Changing a nanobody against a putative uroporphyrin-III C-methyltransferase

The target is a putative uroporphyrin-III C-methyltransferase from Pseudomonadota, or possibly one domain of it: MAVSANRIVLQRIYDVHPPYKTNTFMVDRLWPRGISKTRLDGVVWLKEVAPENELRQWFHQCLNWPEFVVRYQTQLNSSNAWQPLLEVLKQHPITLLYGSRDTEQNHAMVLRDFLLSKLD

The starting nanobody, numbered sequentially along its chain and not by an antibody scheme, is: QVQLQESGGGLVQAGGSLRLSCAASGNISDILMIGWYRQAPGKEREFVAGILKTLINYADSVKGRFTISRDNAKNTVYLQMNSLKPEDTAVYYCAAFGPSTAKTYWGQGTQVTVSS

Predicted starting complex, target first:
């Protein structure tokens, strides 16, 4: 119950520095602007779980968060890209790094909630 | 379609070693993770070890005894099993996970039997 809420930590890329805990993933589709490769040493870039470019561009134009959540969940359900994260999460807590300035409404939150819903 | 072919199982005495192989073929460019799972009689299938891109994870019960590795030229993942115990007796399965379908791909399994 309360333990599952702490199993997935979200951190903004620009607010953190190495060293990172094991099982830290960067979940943006594009490499974060201004961030060197050594800044993310030990982080696994898993762009395959991030919103597709079309969805990301659509959201930037309209900023309709409720509809973004629905569309991103649909994308996640249509592929197996998130399953490796779930397999790791079953064994260990994970950290998801994201680039968005919006710490209250970003795709990493949607991904976290999606993964938690799969744990049972 | 992805096909997985396990090999290297067999009978070994406690304290011995075995090396399992999982050769992947087919549409493999989209595989994100290959992992080893095992199922003992009457038990649920459990995670053993996996490689997700550059990240390697082990179940606690096998840490320090098992090593997973990959040969990208052969599209093959290995599980080196050392210091084997009777409790390691199981059918070992290879599984592959990727974004191209909602389906997980499984091999047919290879039997590992550890006698005391």

Every structure and effect described here comes from a computer prediction of the interface, and none is measured.

Trial 1. Lys53Ser + Phe97Arg ranks far worse than the starting design. In the starting design, Lys53 of the binder's CDR2 lies against target Val44, hydrogen bonds to the backbone of Trp45 and forms a salt bridge with Glu48. Phe97, in CDR3, rests on the target's helical residues Gln83 and Pro84. The model cannot place the variant with confidence. Serine is too short and lacks the charge to do the lysine's work, and arginine puts a charge where a nonpolar ring was, so either change could be responsible.

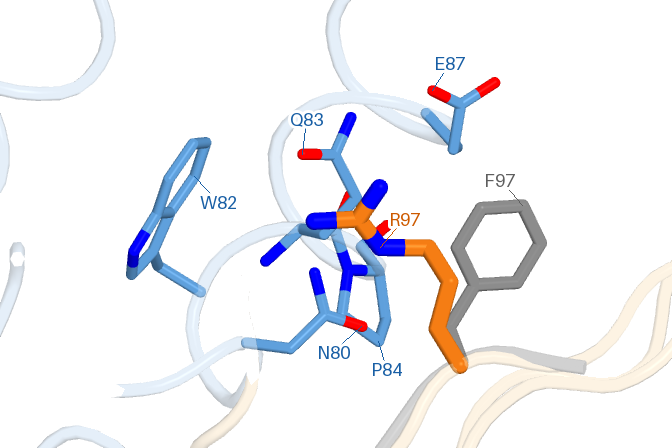
Phe97Arg near target Gln83, Pro84 and Glu87, with the variant laid onto the earlier pose, the old side chain in gray, the new one in orange and target residues in blue. Here and below, any dashes link polar atoms that lie close in one sampled model; some don't hold up in repeat predictions, and the text doesn't count them.

Trial 2. With Gly98Ala in CDR3, the nanobody is a poorer predicted binder. The glycine's backbone hydrogen bonds to target Asn80, whereas alanine only grazes that residue. Binder Phe47 gains contact with target Glu87, but binder Tyr37 loses its hydrogen bond to Glu87, Thr101 its backbone bond with target Asn80, and Leu55 its contact with target Asn23. Glycine can adopt backbone angles that other residues resist, so even an added methyl group may disturb the loop. The starting design remains the running best.

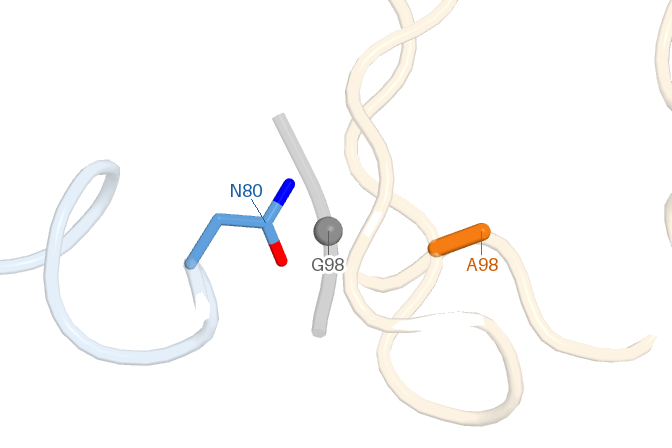
Gly98Ala beside target Asn80.

Trial 3. Asn57Thr, in CDR2, ranks better and becomes the running best. Asparagine hydrogen bonds to Asn23 in a target loop; threonine gives up that bond and sits against Gln91 on a target helix. Binder Phe97 also picks up contact with target Asn80. A compact, branched side chain seems to suit this spot, where a close fit may be worth more than the original hydrogen bond.

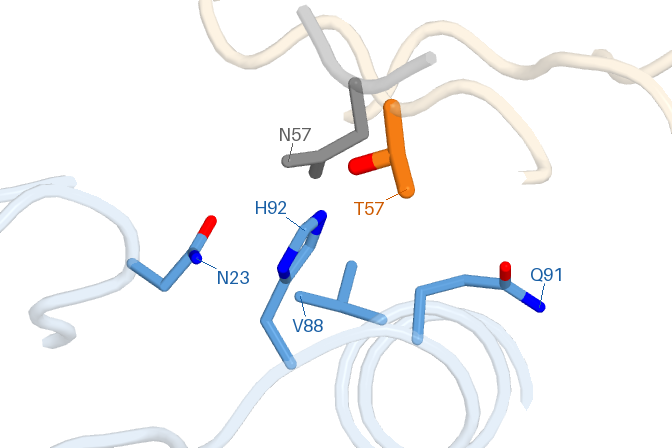
Asn57Thr among target Asn23, Val88, Gln91 and His92.

Trial 4. Leu32Val + Pro99Leu makes the design far less likely to bind, by the model. Leu32 of CDR1 spans target Leu46, Glu48, Ala81 and Pro84, while the shorter valine just brushes Pro84. In CDR3, leucine keeps the proline's contact with target Glu48, yet binder Phe97, Thr101 and Thr104 all lose their interactions with target Asn80. Lost reach at position 32 and a less constrained CDR3 are both plausible causes, and this trial cannot separate them. Neither change is kept.

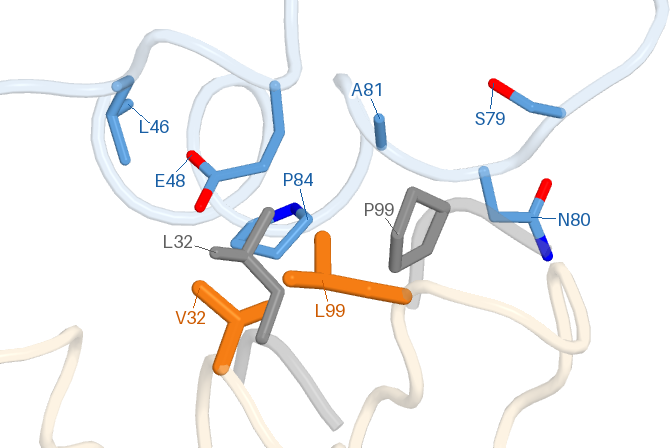
Leu32Val + Pro99Leu facing target Leu46, Glu48, Asn80, Ala81 and Pro84.

Trial 5. Thr104Arg, in CDR3, ranks about the same as the running best. Threonine hydrogen bonds to target Asn80, and the longer arginine bonds to Gln83 instead. Meanwhile binder Leu32 loses contact with target Leu46, and Phe97 and Thr101 lose theirs with target Asn80. The new bond may roughly offset these losses, and threonine stays.

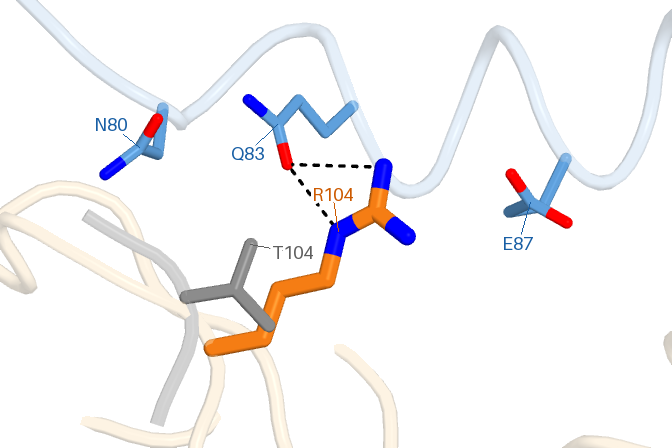
Thr104Arg near target Asn80, Gln83 and Glu87.

Trial 6. The CDR3 pair Phe97Val + Thr101Ser gives a better predicted binder. Phenylalanine contacts target Asn80, Gln83 and Pro84, and valine retains Asn80 and Pro84. Serine preserves the threonine's backbone-to-backbone hydrogen bond with Asn80, which needs no particular side chain. The contacts do not explain the gain, though smaller side chains might let the loop settle more easily against the helix. Neither change can be credited alone, and both join Asn57Thr in the running best.

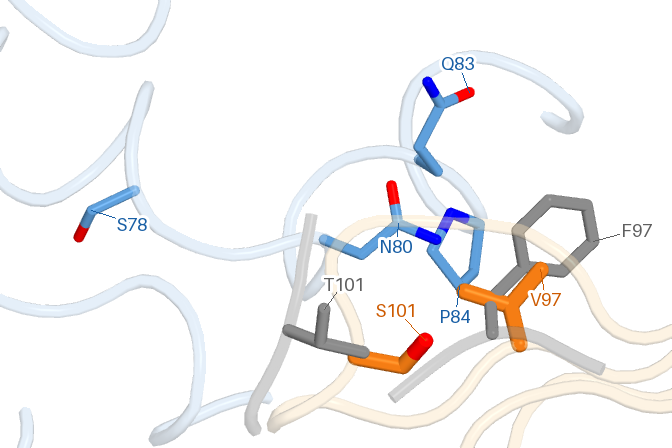
Phe97Val + Thr101Ser beside target Ser78, Asn80, Gln83 and Pro84.

Trial 7. Leu55Glu ranks far worse. This CDR2 leucine nestles among target Asn23, Phe25 and Val88, and with glutamate the model finds no dependable arrangement of the complex. The aromatic ring of Phe25 and the side chain of Val88 make a largely nonpolar patch. A carboxylate there would probably have to shed water without gaining a compensating partner, so leucine is retained.

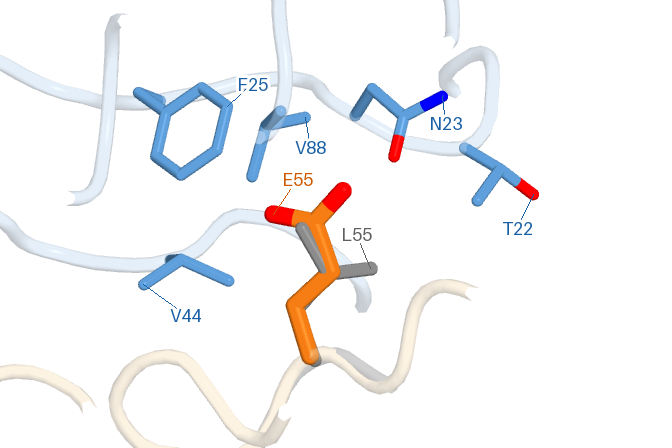
Leu55Glu near target Asn23, Phe25 and Val88, with the variant laid onto the earlier pose.

Trial 8. By the model, Pro99Gln + Thr104Arg is much less likely to bind than the running best. Proline sits against target Glu48, while glutamine makes only glancing contact with Glu48, Ser79, Asn80 and Ala81. Arginine replaces the threonine's faint contact with target Asn80 by a salt bridge to Glu87, but binder Ser101 loses its backbone bond with Asn80. Because Thr104Arg alone made little difference on an earlier design, suspicion falls on the loss of proline, whose ring may hold CDR3 in shape. Both changes are dropped.

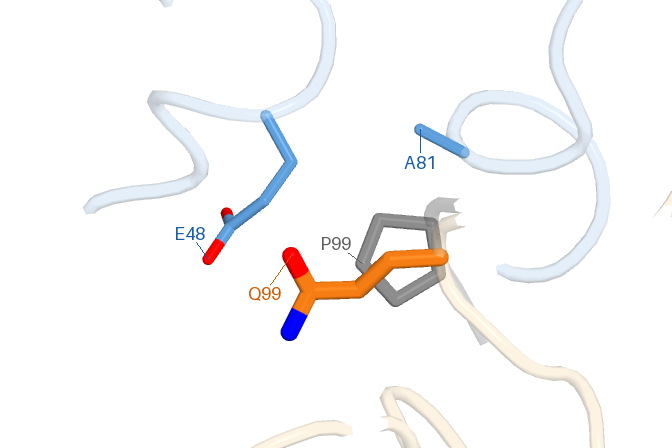
Pro99Gln beside target Glu48 and Ala81.

Trial 9. Leu55Glu + Thr104Arg is a far poorer predicted binder. The running best has leucine against target Asn23, Phe25 and Val88 and threonine at the edge of Asn80, but the variant's placement is too uncertain to assign contacts. Leu55Glu alone is enough for such a result, as trial 7 shows, and an arginine in CDR3 does not make up for it.

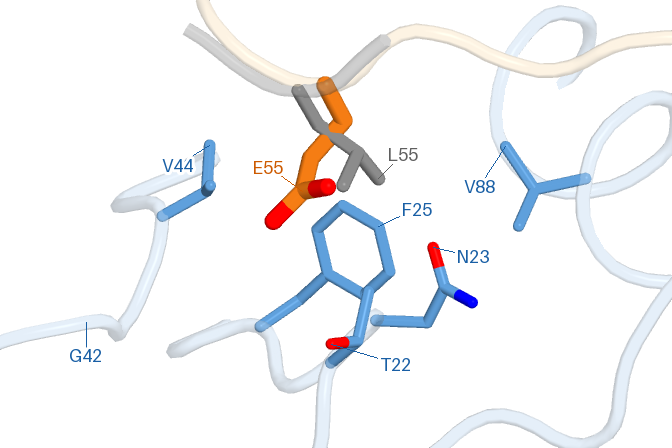
Leu55Glu near target Asn23, Phe25, Val44 and Val88.

Trial 10. Ala102Lys leaves the ranking essentially unchanged. This CDR3 alanine hardly reaches target Asn80, and the longer lysine extends to lie against Ser78. The position probably sits at the rim of the interface, where a flexible, charged side chain can remain in water and an extra contact counts for little. The running best keeps alanine.

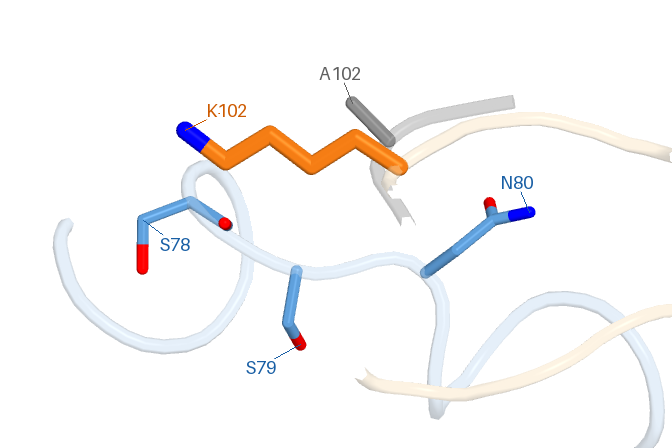
Ala102Lys near target Ser78, Ser79 and Asn80.

Trial 11. Leu55Met ranks worse and is not carried forward. Methionine keeps the leucine's contacts with target Asn23 and Phe25 but exchanges Val88 for Val44. The penalty is milder than with glutamate, as would be expected if the patch prefers nonpolar side chains. Shape seems to matter too: branched leucine may fill the space between Phe25 and Val88 better than an unbranched, more flexible chain.

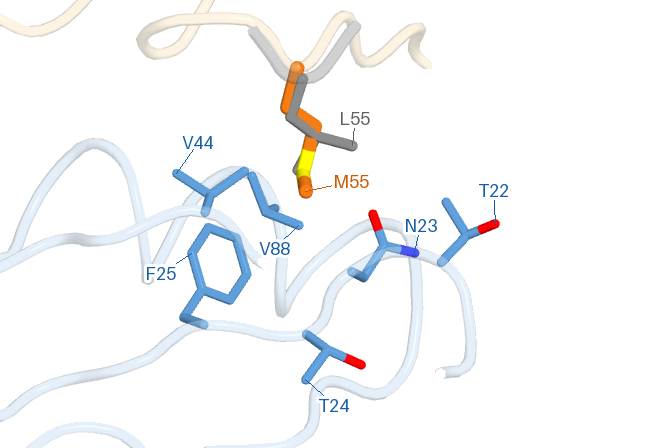
Leu55Met among target Asn23, Phe25, Val44 and Val88.

Trial 12. After Lys53Gly, the model rates the design far less likely to bind. The lysine's contact with target Val44, its hydrogen bond to the Trp45 backbone and its salt bridge with Glu48 all disappear, and glycine forms no lasting contact in their place. Lysine appears well matched here because it combines a hydrocarbon stem with a positive, hydrogen-bonding tip, and it stays. This isolated change suggests that losing it could also account for trial 1, without clearing Phe97Arg.

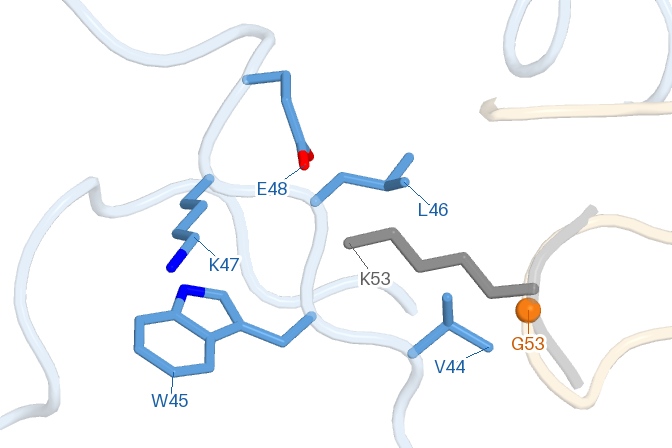
Lys53Gly beside target Val44, Trp45, Leu46 and Glu48.

Trial 13. Thr57Ser ranks far worse than the running best. Threonine rests against target Gln91, whereas serine loses that contact and only skims Val88. Binder Asp60 gains a backbone hydrogen bond to Gln91, which evidently does not compensate. Serine keeps the hydroxyl but lacks the methyl group. Together with threonine's advantage over asparagine, this points to the methyl-bearing branch as the useful feature, and threonine is kept.

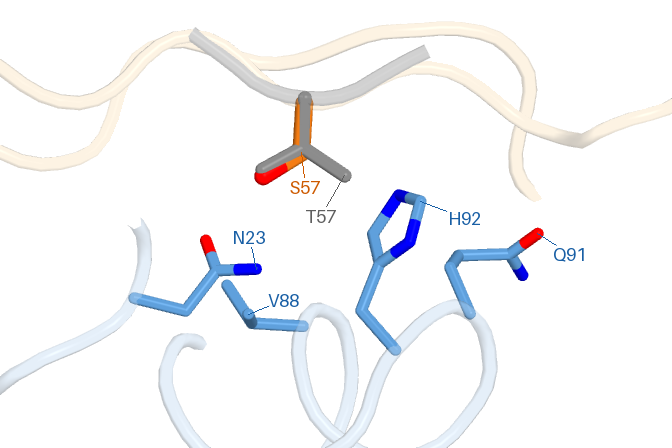
Thr57Ser near target Asn23, Val88, Gln91 and His92.

Trial 14. Leu55Glu + Val97Asn yields a much poorer predicted binder. Leucine's contacts with target Asn23, Phe25 and Val88, and valine's with Asn80 and Pro84, give way to a complex that the model cannot reliably position. Both changes put polar groups against partly nonpolar surfaces. Since Leu55Glu does this much damage alone, the trial says little about asparagine at position 97, and the running best is unchanged.

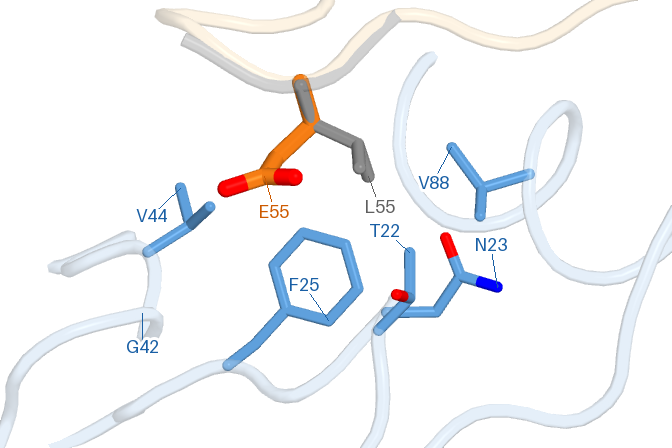
Leu55Glu beside target Asn23, Phe25 and Val88, with the variant laid onto the earlier pose.

Trial 15. Lys103Gln, in CDR3, is more likely to bind, by the model. Lysine has only a marginal contact with target Asn80, while the glutamine variant makes a backbone hydrogen bond to it. Binder Pro99 gains backbone-to-backbone bonds with target Asn80 and Ala81, and Ser100 gains a backbone bond to Asn80. In exchange, binder Ser101 loses its bond with Asn80 and Leu32 its contact with target Leu46. Because the new bonds involve the backbone, the neutral side chain probably helps indirectly, by letting the loop reseat against the helix. The change enters the running best.

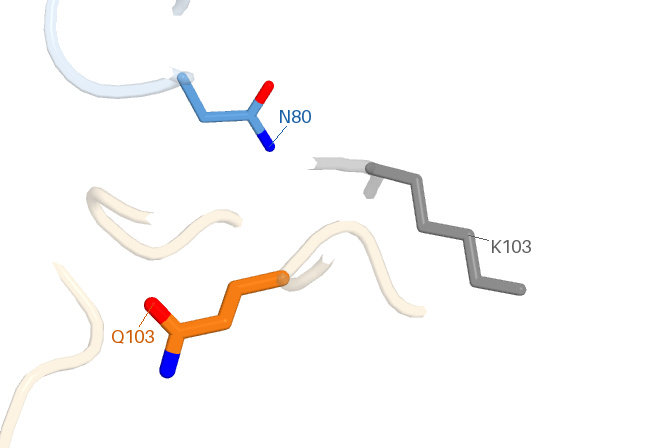
Lys103Gln beside target Asn80, with the earlier binder laid onto the new pose.

Trial 16. Met33Lys, in CDR1, ranks far worse and is discarded. Methionine lies across target Pro84 and Glu87; lysine keeps the Pro84 contact and forms a salt bridge with Glu87. However, binder Phe47 loses contact with target Glu87, Lys53 with target Leu46, and Leu55 with target Asn23. The charge may be costly to bury here, or may nudge the binder out of its fit. An added salt bridge does not ensure a better interface.

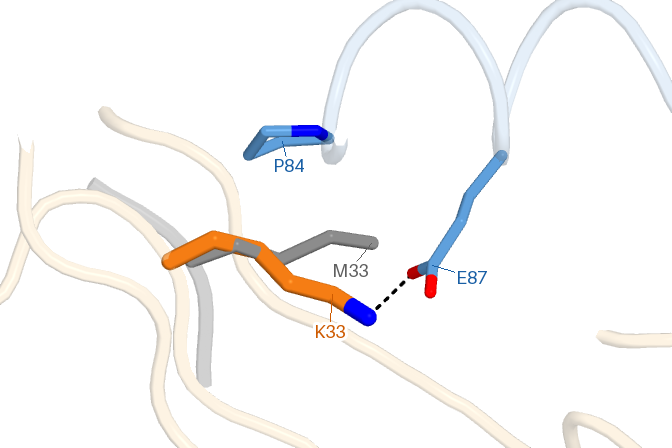
Met33Lys facing target Pro84 and Glu87.

The best design overall carries Asn57Thr + Phe97Val + Thr101Ser + Lys103Gln. It ranks far better than the start and has a confidently predicted interface. Its sequence is: QVQLQESGGGLVQAGGSLRLSCAASGNISDILMIGWYRQAPGKEREFVAGILKTLITYADSVKGRFTISRDNAKNTVYLQMNSLKPEDTAVYYCAAVGPSSAQTYWGQGTQVTVSS

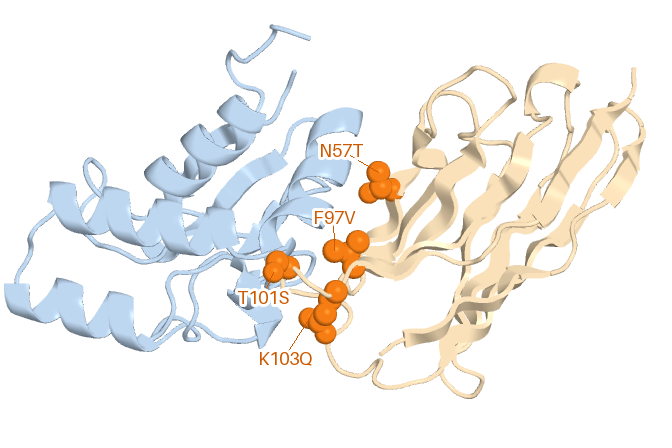
The whole final complex, with the target in pale blue, the binder in pale orange and the side chains that differ from the start as orange spheres.

For this target, the predictions favor a CDR2 with lysine at 53 to reach the target's Trp45 backbone and Glu48, leucine at 55 against target Phe25 and Val88, and threonine at 57 against target Gln91. Along the target's helical face, they favor uncharged methionine at 33 over Pro84 and Glu87, with framework Tyr37 and Phe47 also meeting Glu87. Leucine at 32, against target Glu48 and Ala81, looks worth keeping, although it is never changed alone.

In CDR3, the predictions favor a loop whose backbone can hydrogen bond to target Asn80 and Ala81. That means glycine at 98, probably proline at 99, glutamine over lysine at 103, and valine at 97 paired with serine at 101. Positions 102 and 104 each tolerate a long, positive side chain without clear benefit. The changes to avoid, by these predictions, are removing the lysine side chain at 53, trimming the methyl at 57, adding one at 98, and placing methionine or glutamate at 55 or lysine at 33.